Side-chain swaps in a minibinder against a T9SS type A sorting domain-containing protein from Calditrichota bacterium

The target is a T9SS type A sorting domain-containing protein from Calditrichota bacterium, and the chain modelled here may be one domain of it.

Target sequence: MFATDAESFYILKFDSTATAIEADPQLPEAVVLQRNYPNPFNPSTTIEFSLPKHYDAELNIFDAQGRMVETLLADRLSAGTYQVEWNAARYASGVYFYQLRLRDSGAGAAPKIVETRKLLFLK

Starting binder, 67 residues: SISYSELENFLILLENFRVLEREMEEDERRGGGRREEETRRAEREAYEASLRRMREMLEEARRAARQ

Here is the predicted structure of the unmutated complex.
């Protein structure tokens, strides 16, 4: 009998309640893209998402015209919960969008998951 | 003809617009505070910009198809 190793041991990322008794939080069961906080924000906000397994992940910011403003993260990620900060100080006030794009790692036509939410930057 | 990048940009714009409509309803339910009017203005401006951009891209596609 053999335990699954990749999903069950990497609390490599801390969860939001970092105490000694939290060394082993439960792994996520689904892809979840949380609402950013604070929202509205000025100038920084936190984007949190969770992954139930390995993905190649991109987290991109778009404006209202569909232009990519910034890529906040592009990496191979294991199961877990992640937090990414965006500082929008150099951009105009307004609505933006953050998009999490996920591909299964490896070759082939694995399905792509895309989750999008709104950001509200108000200087 | 339409390039793959132009098609991808249009699809991103459509997804963002759908999200904007959905979350504008959520923002109305949360209401209150002095930033409510600023929020509504910003959301309306984004809505109008997205619609204008989508119309522009459709017109560009029509012109390309006639050539």
């Amino acid at each position: 009998m053999f335990a699954t190793d990749a999903e069950s041991f990497y609390i490599l990322k801390f969860d939001s309640t970092a105490t000694a008794i939290e060394a082993d939080p439960q792994l996520p069961e689904a892809v979840v893209l949380q609402r950013n906080y604070p929202n509205p924000f000025n100038p920084s906000t936190t984007i949190e998402f969770s992954l139930p397994k390995h993905y190649d992940a991109e987290l991109n910011i778009f404006d209202a015209q569909g232009r990519m403003v910034e890529t906040l993260l592009a990496d191979r990620l294991s199961a877990g919960t992640y937090q990414v900060e965006w500082n929008a100080a150099r951009y105009a006030s307004g609505v933006y969008f953050y998009q999490l794009r996920l591909r299964d790692s490896g070759a082939g036509a694995a399905p792509k998951i895309v989750e999008t939410r709104k950001l509200l930057f108000l200087k | 003809s339409i390039s793959y990048s132009e098609l991808e940009n249009f699809l991103i714009l459509l997804e963002n617009f759908r999200v904007l409509e959905r979350e504008m309803e959520e923002d109305e339910r949360r209401g209150g505070g002095r930033r409510e009017e600023e929020t509504r203005r910003a959301e309306r401006e984004a809505y109008e910009a997205s619609l204008r951009r989508m119309r522009e891209m459709l017109e560009e596609a029509r012109r390309a198809a006639r050539q």

Structures and effects alike are computed, not measured: each effect reported below rests on how a structure prediction model scores the interface.

The first mutant combines two swaps, E to D at position 23 and E to Y at position 43. In the starting design, E23 on helix 1 forms a salt bridge with target R117 and lies against target K118, while E43 on helix 2 forms a salt bridge with K118. The predicted effect is neutral, and the starting design remains the current lead. D23 now pairs with K118 instead of R117. Y43 covers V95 and K118 and hydrogen-bonds to K118, so its aromatic surface plausibly makes up for the lost charge.

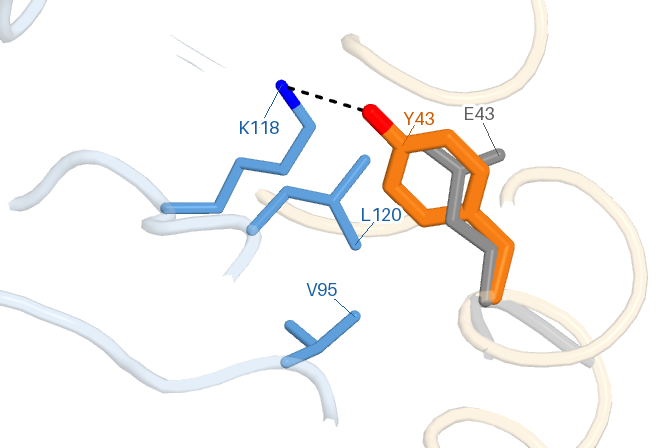
Close-up of the E to Y swap at position 43, with the old side chain in gray, the new one in orange and target residues V95, K118 and L120 in blue. Dashes in these pictures mark polar contacts in a single prediction; some don't hold up in repeat predictions, and the text doesn't count them.

The second mutant carries L to R at position 13 and A to E at position 46. L13, on helix 1, sits against target Q65 in a loop; A46, on helix 2, sits against target V95 in a strand. The predicted effect is strongly negative, and neither swap is kept. The model does not settle on a placement for either new side chain, so contacts cannot explain the result. Putting charge where small or nonpolar side chains sat is a likely cause, though the two swaps are not separated.

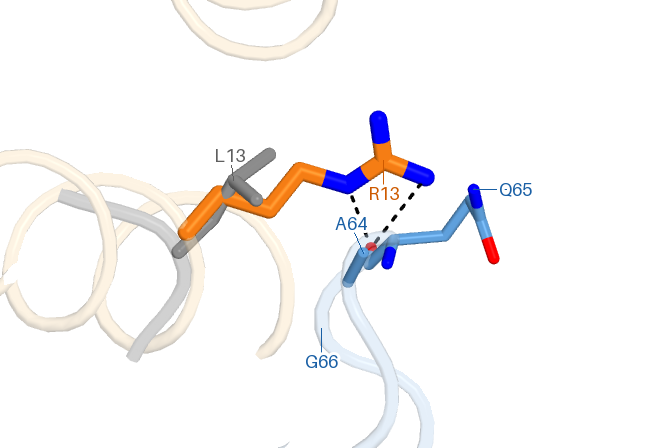
Close-up of the L to R swap at position 13, with target residues A64, Q65 and G66.

Next, E to D at position 23 returns, this time with R to E at position 53. E23 has the contacts already described, and R53, on helix 2, rests against target Q65. This time the predicted effect is strongly negative, so the current lead is unchanged. D23 again pairs with K118, and E53 still touches Q65, but the salt bridge between binder D27 and K118 disappears. N9 gains hydrogen bonds to the backbone of Q65 and G66, which evidently do not compensate. Since D23 is neutral beside Y43, the charge reversal at position 53 is the likelier problem, but this is not isolated.

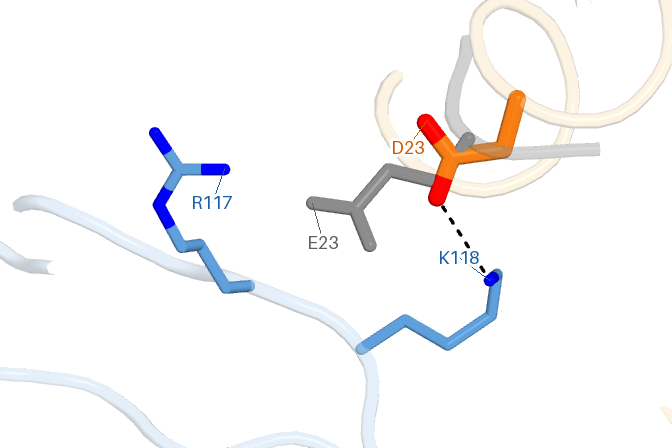
Close-up of the E to D swap at position 23, with target residues R117 and K118.

Four swaps come together in the next mutant: R to Y at position 22, E to D at position 23, E to R at position 26 and E to A at position 38. R22 only grazes target T116, E26 forms a salt bridge with target R35, and E38, on helix 2, lies against target L122. The predicted effect is strongly negative, and the lead stands. No reliable placement emerges for any of the four new side chains. One plausible factor is R26, which would replace an attraction to target R35 with a repulsion.

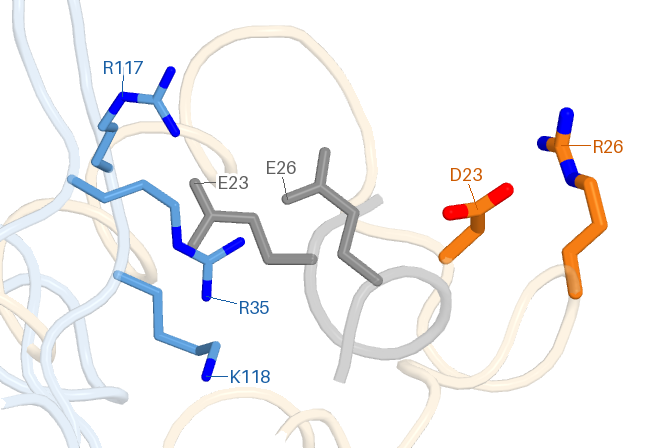
Close-up of the E to D swap at position 23 and the E to R swap at position 26, laid onto the earlier design's pose, with target residues R35, R117 and K118.

The following mutant pairs E to Q at position 23 with A to T at position 42. A42 is on helix 2, where it lightly brushes target G94, V95, L120 and L122. The predicted effect is strongly negative, and both swaps are dropped. Q23 still touches K118 but loses the salt bridge with R117, and D27 loses its own with K118. T42 makes closer contact with G94, L120 and L122, to no visible benefit. The loss of negative charge beside two basic target residues probably matters.

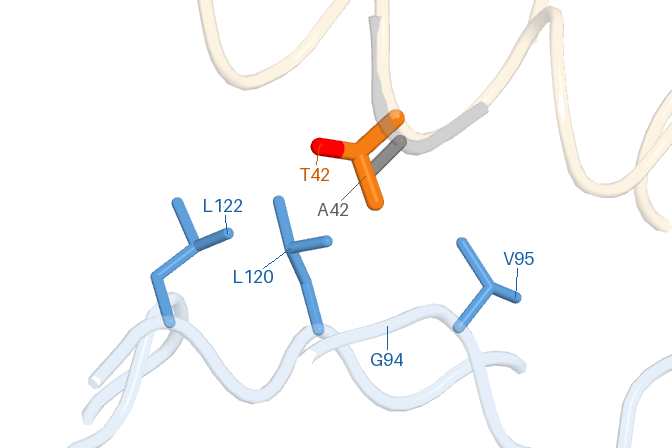
Close-up of the A to T swap at position 42, with target residues G94, V95, L120 and L122.

Another four-swap mutant has N to Q at position 16, R to G at position 30, R to L at position 35 and T to S at position 39. N16, on helix 1, sits against target F97. Binder R30 lies near target R35, like charge facing like. Binder R35, in the loop between the helices, hydrogen-bonds to the backbone of target L122 and covers its side chain, and T39, on helix 2, touches target L120. The predicted effect is strongly negative, leaving the lead as it was. Q16 keeps F97 and adds a hydrogen bond to the backbone of D63. G30 has no lasting contact, L35 moves to P40, and S39 makes only light contact. Losing the hydrogen bond from binder R35 may contribute, but four changes blur the cause.

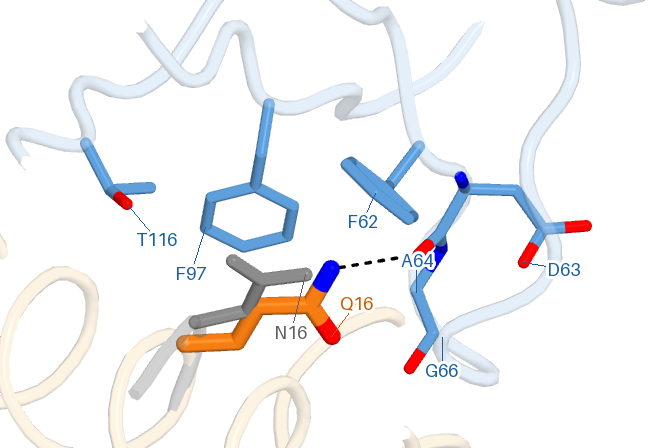
Close-up of the N to Q swap at position 16, with target residues F62, D63, A64, G66, F97 and T116.

The next mutant swaps I to Q at position 12, E to R at position 15, N to L at position 16 and S to M at position 50. I12 sits against target F62, E15 just reaches T116, N16 touches F97, and S50, on helix 2, hydrogen-bonds to the backbone of A64. Here the predicted effect is positive, and all four swaps carry forward into a new current lead. L16 now covers both F62 and F97, and M50 lies against A64 and F97. Q12 makes only light contact and R15 none that lasts, while the E8 salt bridge with target R101 is lost. The extra nonpolar surface over the two phenylalanines is the likeliest gain, though no single swap can claim it.

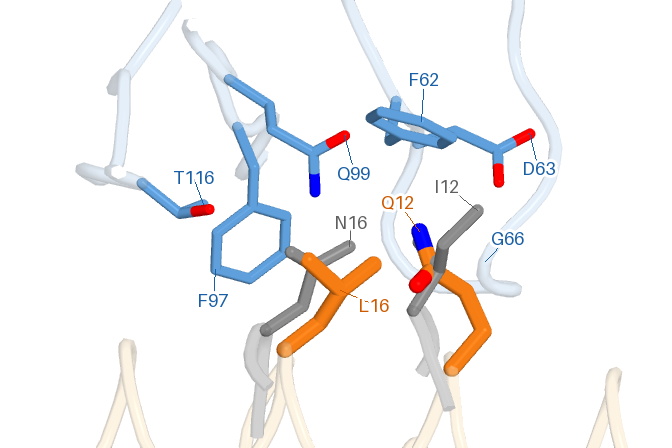
Close-up of the N to L swap at position 16 and the I to Q swap at position 12, with target residues F62, D63, G66, F97, Q99 and T116.

Built on that lead, the next mutant has E to D at position 23 and D to E at position 27. E23 now pairs with R117 and also hydrogen-bonds to the backbone of K118, while D27 forms salt bridges with both target R35 and K118. The predicted effect is neutral, and the lead is retained without these swaps. D23 pairs with K118 only, and E27 keeps K118 but gives up R35. Both positions stay acidic, which may be why little changes.

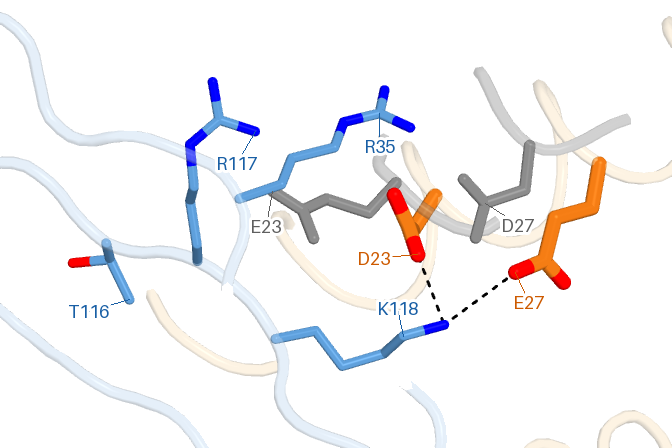
Close-up of the E to D swap at position 23 and the D to E swap at position 27, with target residues R35, T116, R117 and K118.

Position 23 changes again, from E to S, together with A to M at position 46. E23 and A46 hold the contacts given above, with A46 against V95. The predicted effect is strongly negative, and neither swap is adopted. S23 hydrogen-bonds to K118 but cannot form a salt bridge with R117, being short and uncharged. M46 touches A64 as well as V95, so added contact there does not rescue the mutant. The missing charge at position 23 is a reasonable suspect.

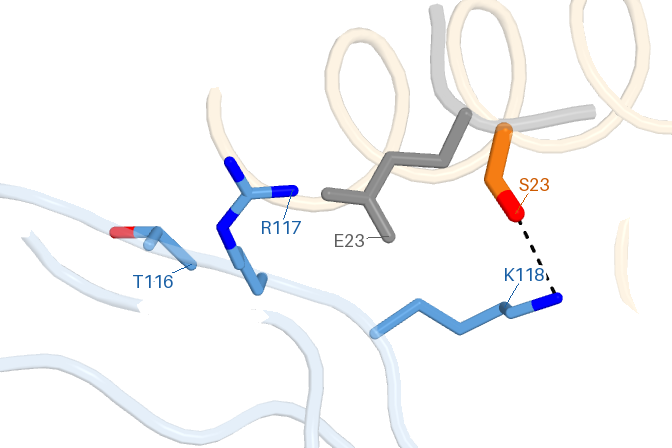
Close-up of the E to S swap at position 23, with target residues T116, R117 and K118.

Two helix 2 swaps follow, T to V at position 39 and A to I at position 49. T39 lies against target L120, and A49 has no lasting contact. The predicted effect is positive, and both swaps join the current lead. V39 covers P40 as well as L120, and I49 reaches A64 and Q65. Binder R34 and R35 gain hydrogen bonds to the backbone of P40 and L122, respectively, although D27 loses its link to target R35. More nonpolar surface at the two positions probably helps, in shares that remain unknown.

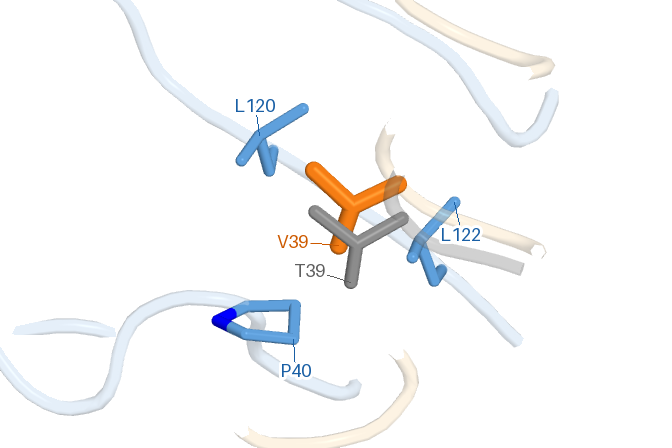
Close-up of the T to V swap at position 39, with target residues P40, L120 and L122.

The next mutant carries L to F at position 13, L to A at position 20, E to N at position 26 and M to I at position 50. L13 now only skims A64, Q65 and G66; L20, on helix 1, sits against F97; E26 pairs with target R35; and M50 touches A64 and F97. The predicted effect is strongly negative, and the lead holds. The whole binder is repositioned: F13 lies over F62, F97 and T116, A20 scarcely reaches K118, N26 touches nothing for long, and I50 keeps only F97. The loss of L20's nonpolar surface and E26's charge plausibly hurts, but the contributions cannot be divided.

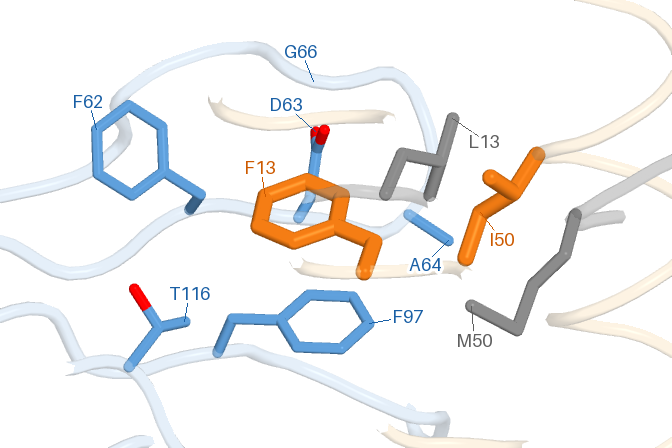
Close-up of the L to F swap at position 13 and the M to I swap at position 50, the old binder laid onto the new pose, with target residues F62, D63, A64, G66, F97 and T116.

Four more swaps are L to F at position 16, E to D at position 23, G to Y at position 31 and R to Q at position 35. L16 covers F62 and F97, G31 in the loop has no lasting contact, and binder R35 hydrogen-bonds to the backbone of both L122 and K123. The predicted effect is neutral, so the lead is not replaced. F16 keeps both phenylalanines and adds G66 and T116. Y31 touches N39, P40 and L120 and hydrogen-bonds to the N39 backbone, whereas Q35 shifts to P40 and D23 loses its link to R117. The new aromatic contacts probably offset these losses.

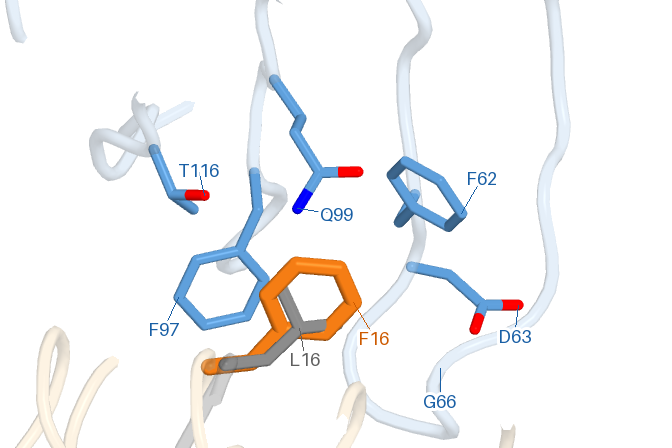
Close-up of the L to F swap at position 16, with target residues F62, D63, G66, F97, Q99 and T116.

In the next mutant the swaps are L to N at position 16, V to Y at position 19, R to Y at position 30 and A to V at position 42. L16 sits on F62 and F97, V19 on F97, T116 and R117; binder R30 is near target R35, and A42 brushes V95 and L122. The predicted effect is strongly negative, and nothing carries over. The binder shifts, leaving N16 against T116 alone and Y19 and Y30 without lasting contact, though V42 touches G94 and L122. Polar N16 is probably a poor substitute beside the phenylalanines.

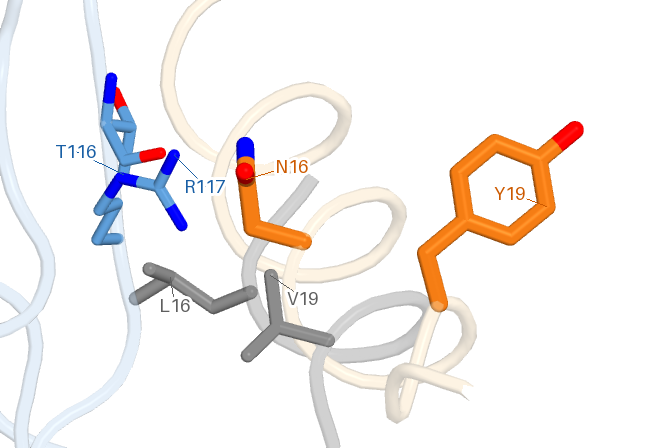
Close-up of the L to N swap at position 16 and the V to Y swap at position 19, the old binder laid onto the new pose, with target residues T116 and R117.

Position 16 then goes from L to V, alongside E to D at position 23, R to L at position 35 and E to N at position 43. The old residues contact F62 and F97, R117 and K118, the L122 and K123 backbone, and K118, in that order. The predicted effect is strongly negative, and the lead persists. V16 reaches F97 but not F62, L35 has no lasting contact, and N43 exchanges a salt bridge for a hydrogen bond to K118. The shorter side chain at position 16 likely leaves F62 less covered, one of several possible causes.

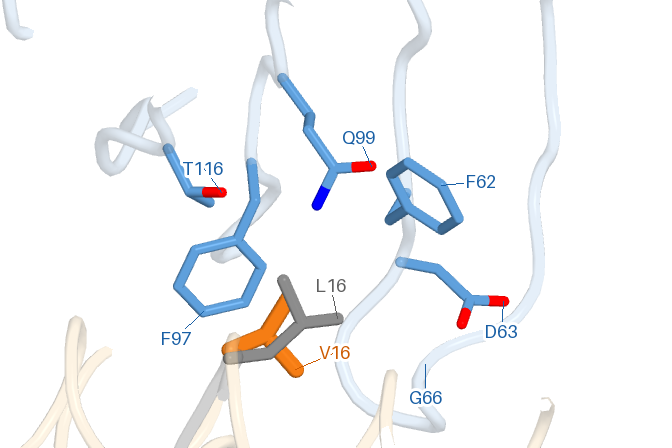
Close-up of the L to V swap at position 16, with target residues F62, D63, G66, F97, Q99 and T116.

Another mutant combines R to E at position 35, E to Q at position 38, A to S at position 42 and M to I at position 50. Binder R35 holds the L122 and K123 backbone, E38 and A42 make light contact around L122, and M50 touches A64 and F97. The predicted effect is negative, and the lead keeps its original residues. E35 has no lasting contact, Q38 lies against L122, S42 remains a light contact, and I50 still reaches A64 and F97. Losing the hydrogen bonds of binder R35 may matter, although Q35 loses them at no net cost when Y31 is present.

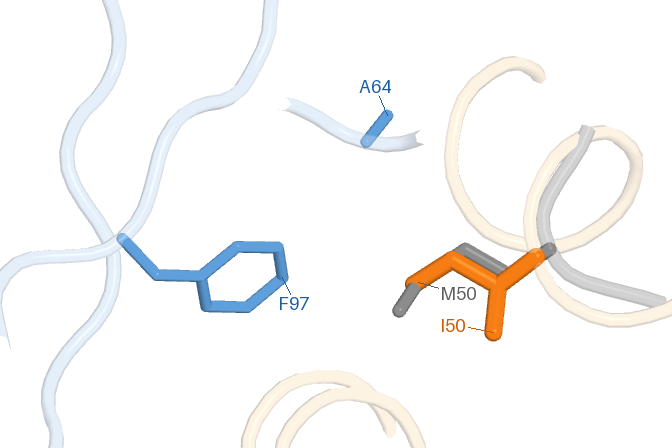
Close-up of the M to I swap at position 50, with target residues A64 and F97.

One further mutant has E to N at position 43 and Y to E at position 47, both on helix 2. E43 pairs with K118, and Y47 has no lasting contact. The predicted effect is strongly negative, and the lead is unaltered. N43 hydrogen-bonds to K118, E47 touches nothing for long, and the binder shifts so that L16 and Q12 leave F62. Replacing the charge of E43 with a small neutral side chain may contribute, but the contacts do not explain why the whole pose moves.

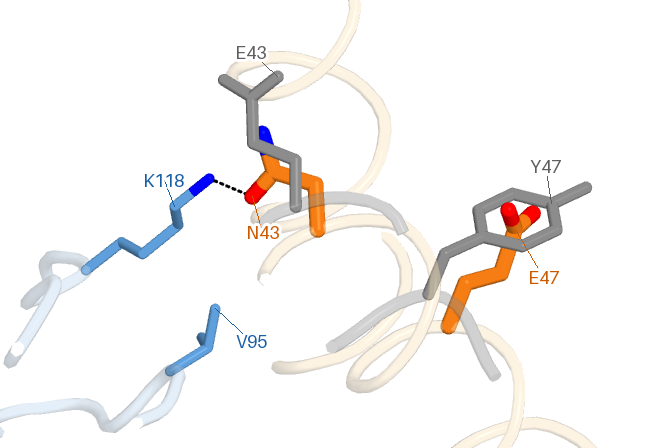
Close-up of the E to N swap at position 43 and the Y to E swap at position 47, the old binder laid onto the new pose, with target residues V95 and K118.

The overall best is therefore the mutant with V39 and I49 added to Q12, R15, L16 and M50. Relative to the starting design, its predicted effect is strongly positive, and the model is confident of the interface.

Final binder: SISYSELENFLQLLRLFRVLEREMEEDERRGGGRREEEVRRAEREAYEIMLRRMREMLEEARRAARQ

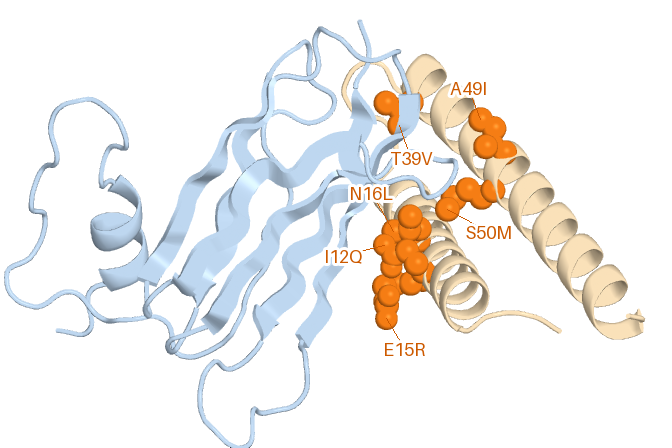
The whole final complex, with the target in pale blue, the binder in pale orange and the side chains that differ from the start shown as orange spheres.

For this target, the predictions favor a nonpolar center between two helices. Target F62 and F97 call for a large nonpolar side chain at position 16: L or F holds up, while Q, N and V occur only in losing mutants. V19, L20 and M50 complete this patch, and A46 fits against V95. Beside it, target R35, R117 and K118 favor acidic residues at positions 23, 26, 27 and 43. D is tolerated at position 23 in some combinations, but Q and S are not seen to succeed; at position 43, Y is neutral in its one test and N fails in both of its own. At the edge, V39 suits P40 and L120, I49 suits A64 and Q65, and binder R35 holds the L122 and K123 backbone, though Q35 can be tolerated beside Y31. The predictions advise against charge at positions 13 and 46, lost acids facing the basic residues, and changes at A42, whose T, V and S versions all sit in losing mutants. Most of these swaps are tested in company, so each lesson is a lean, not a proof.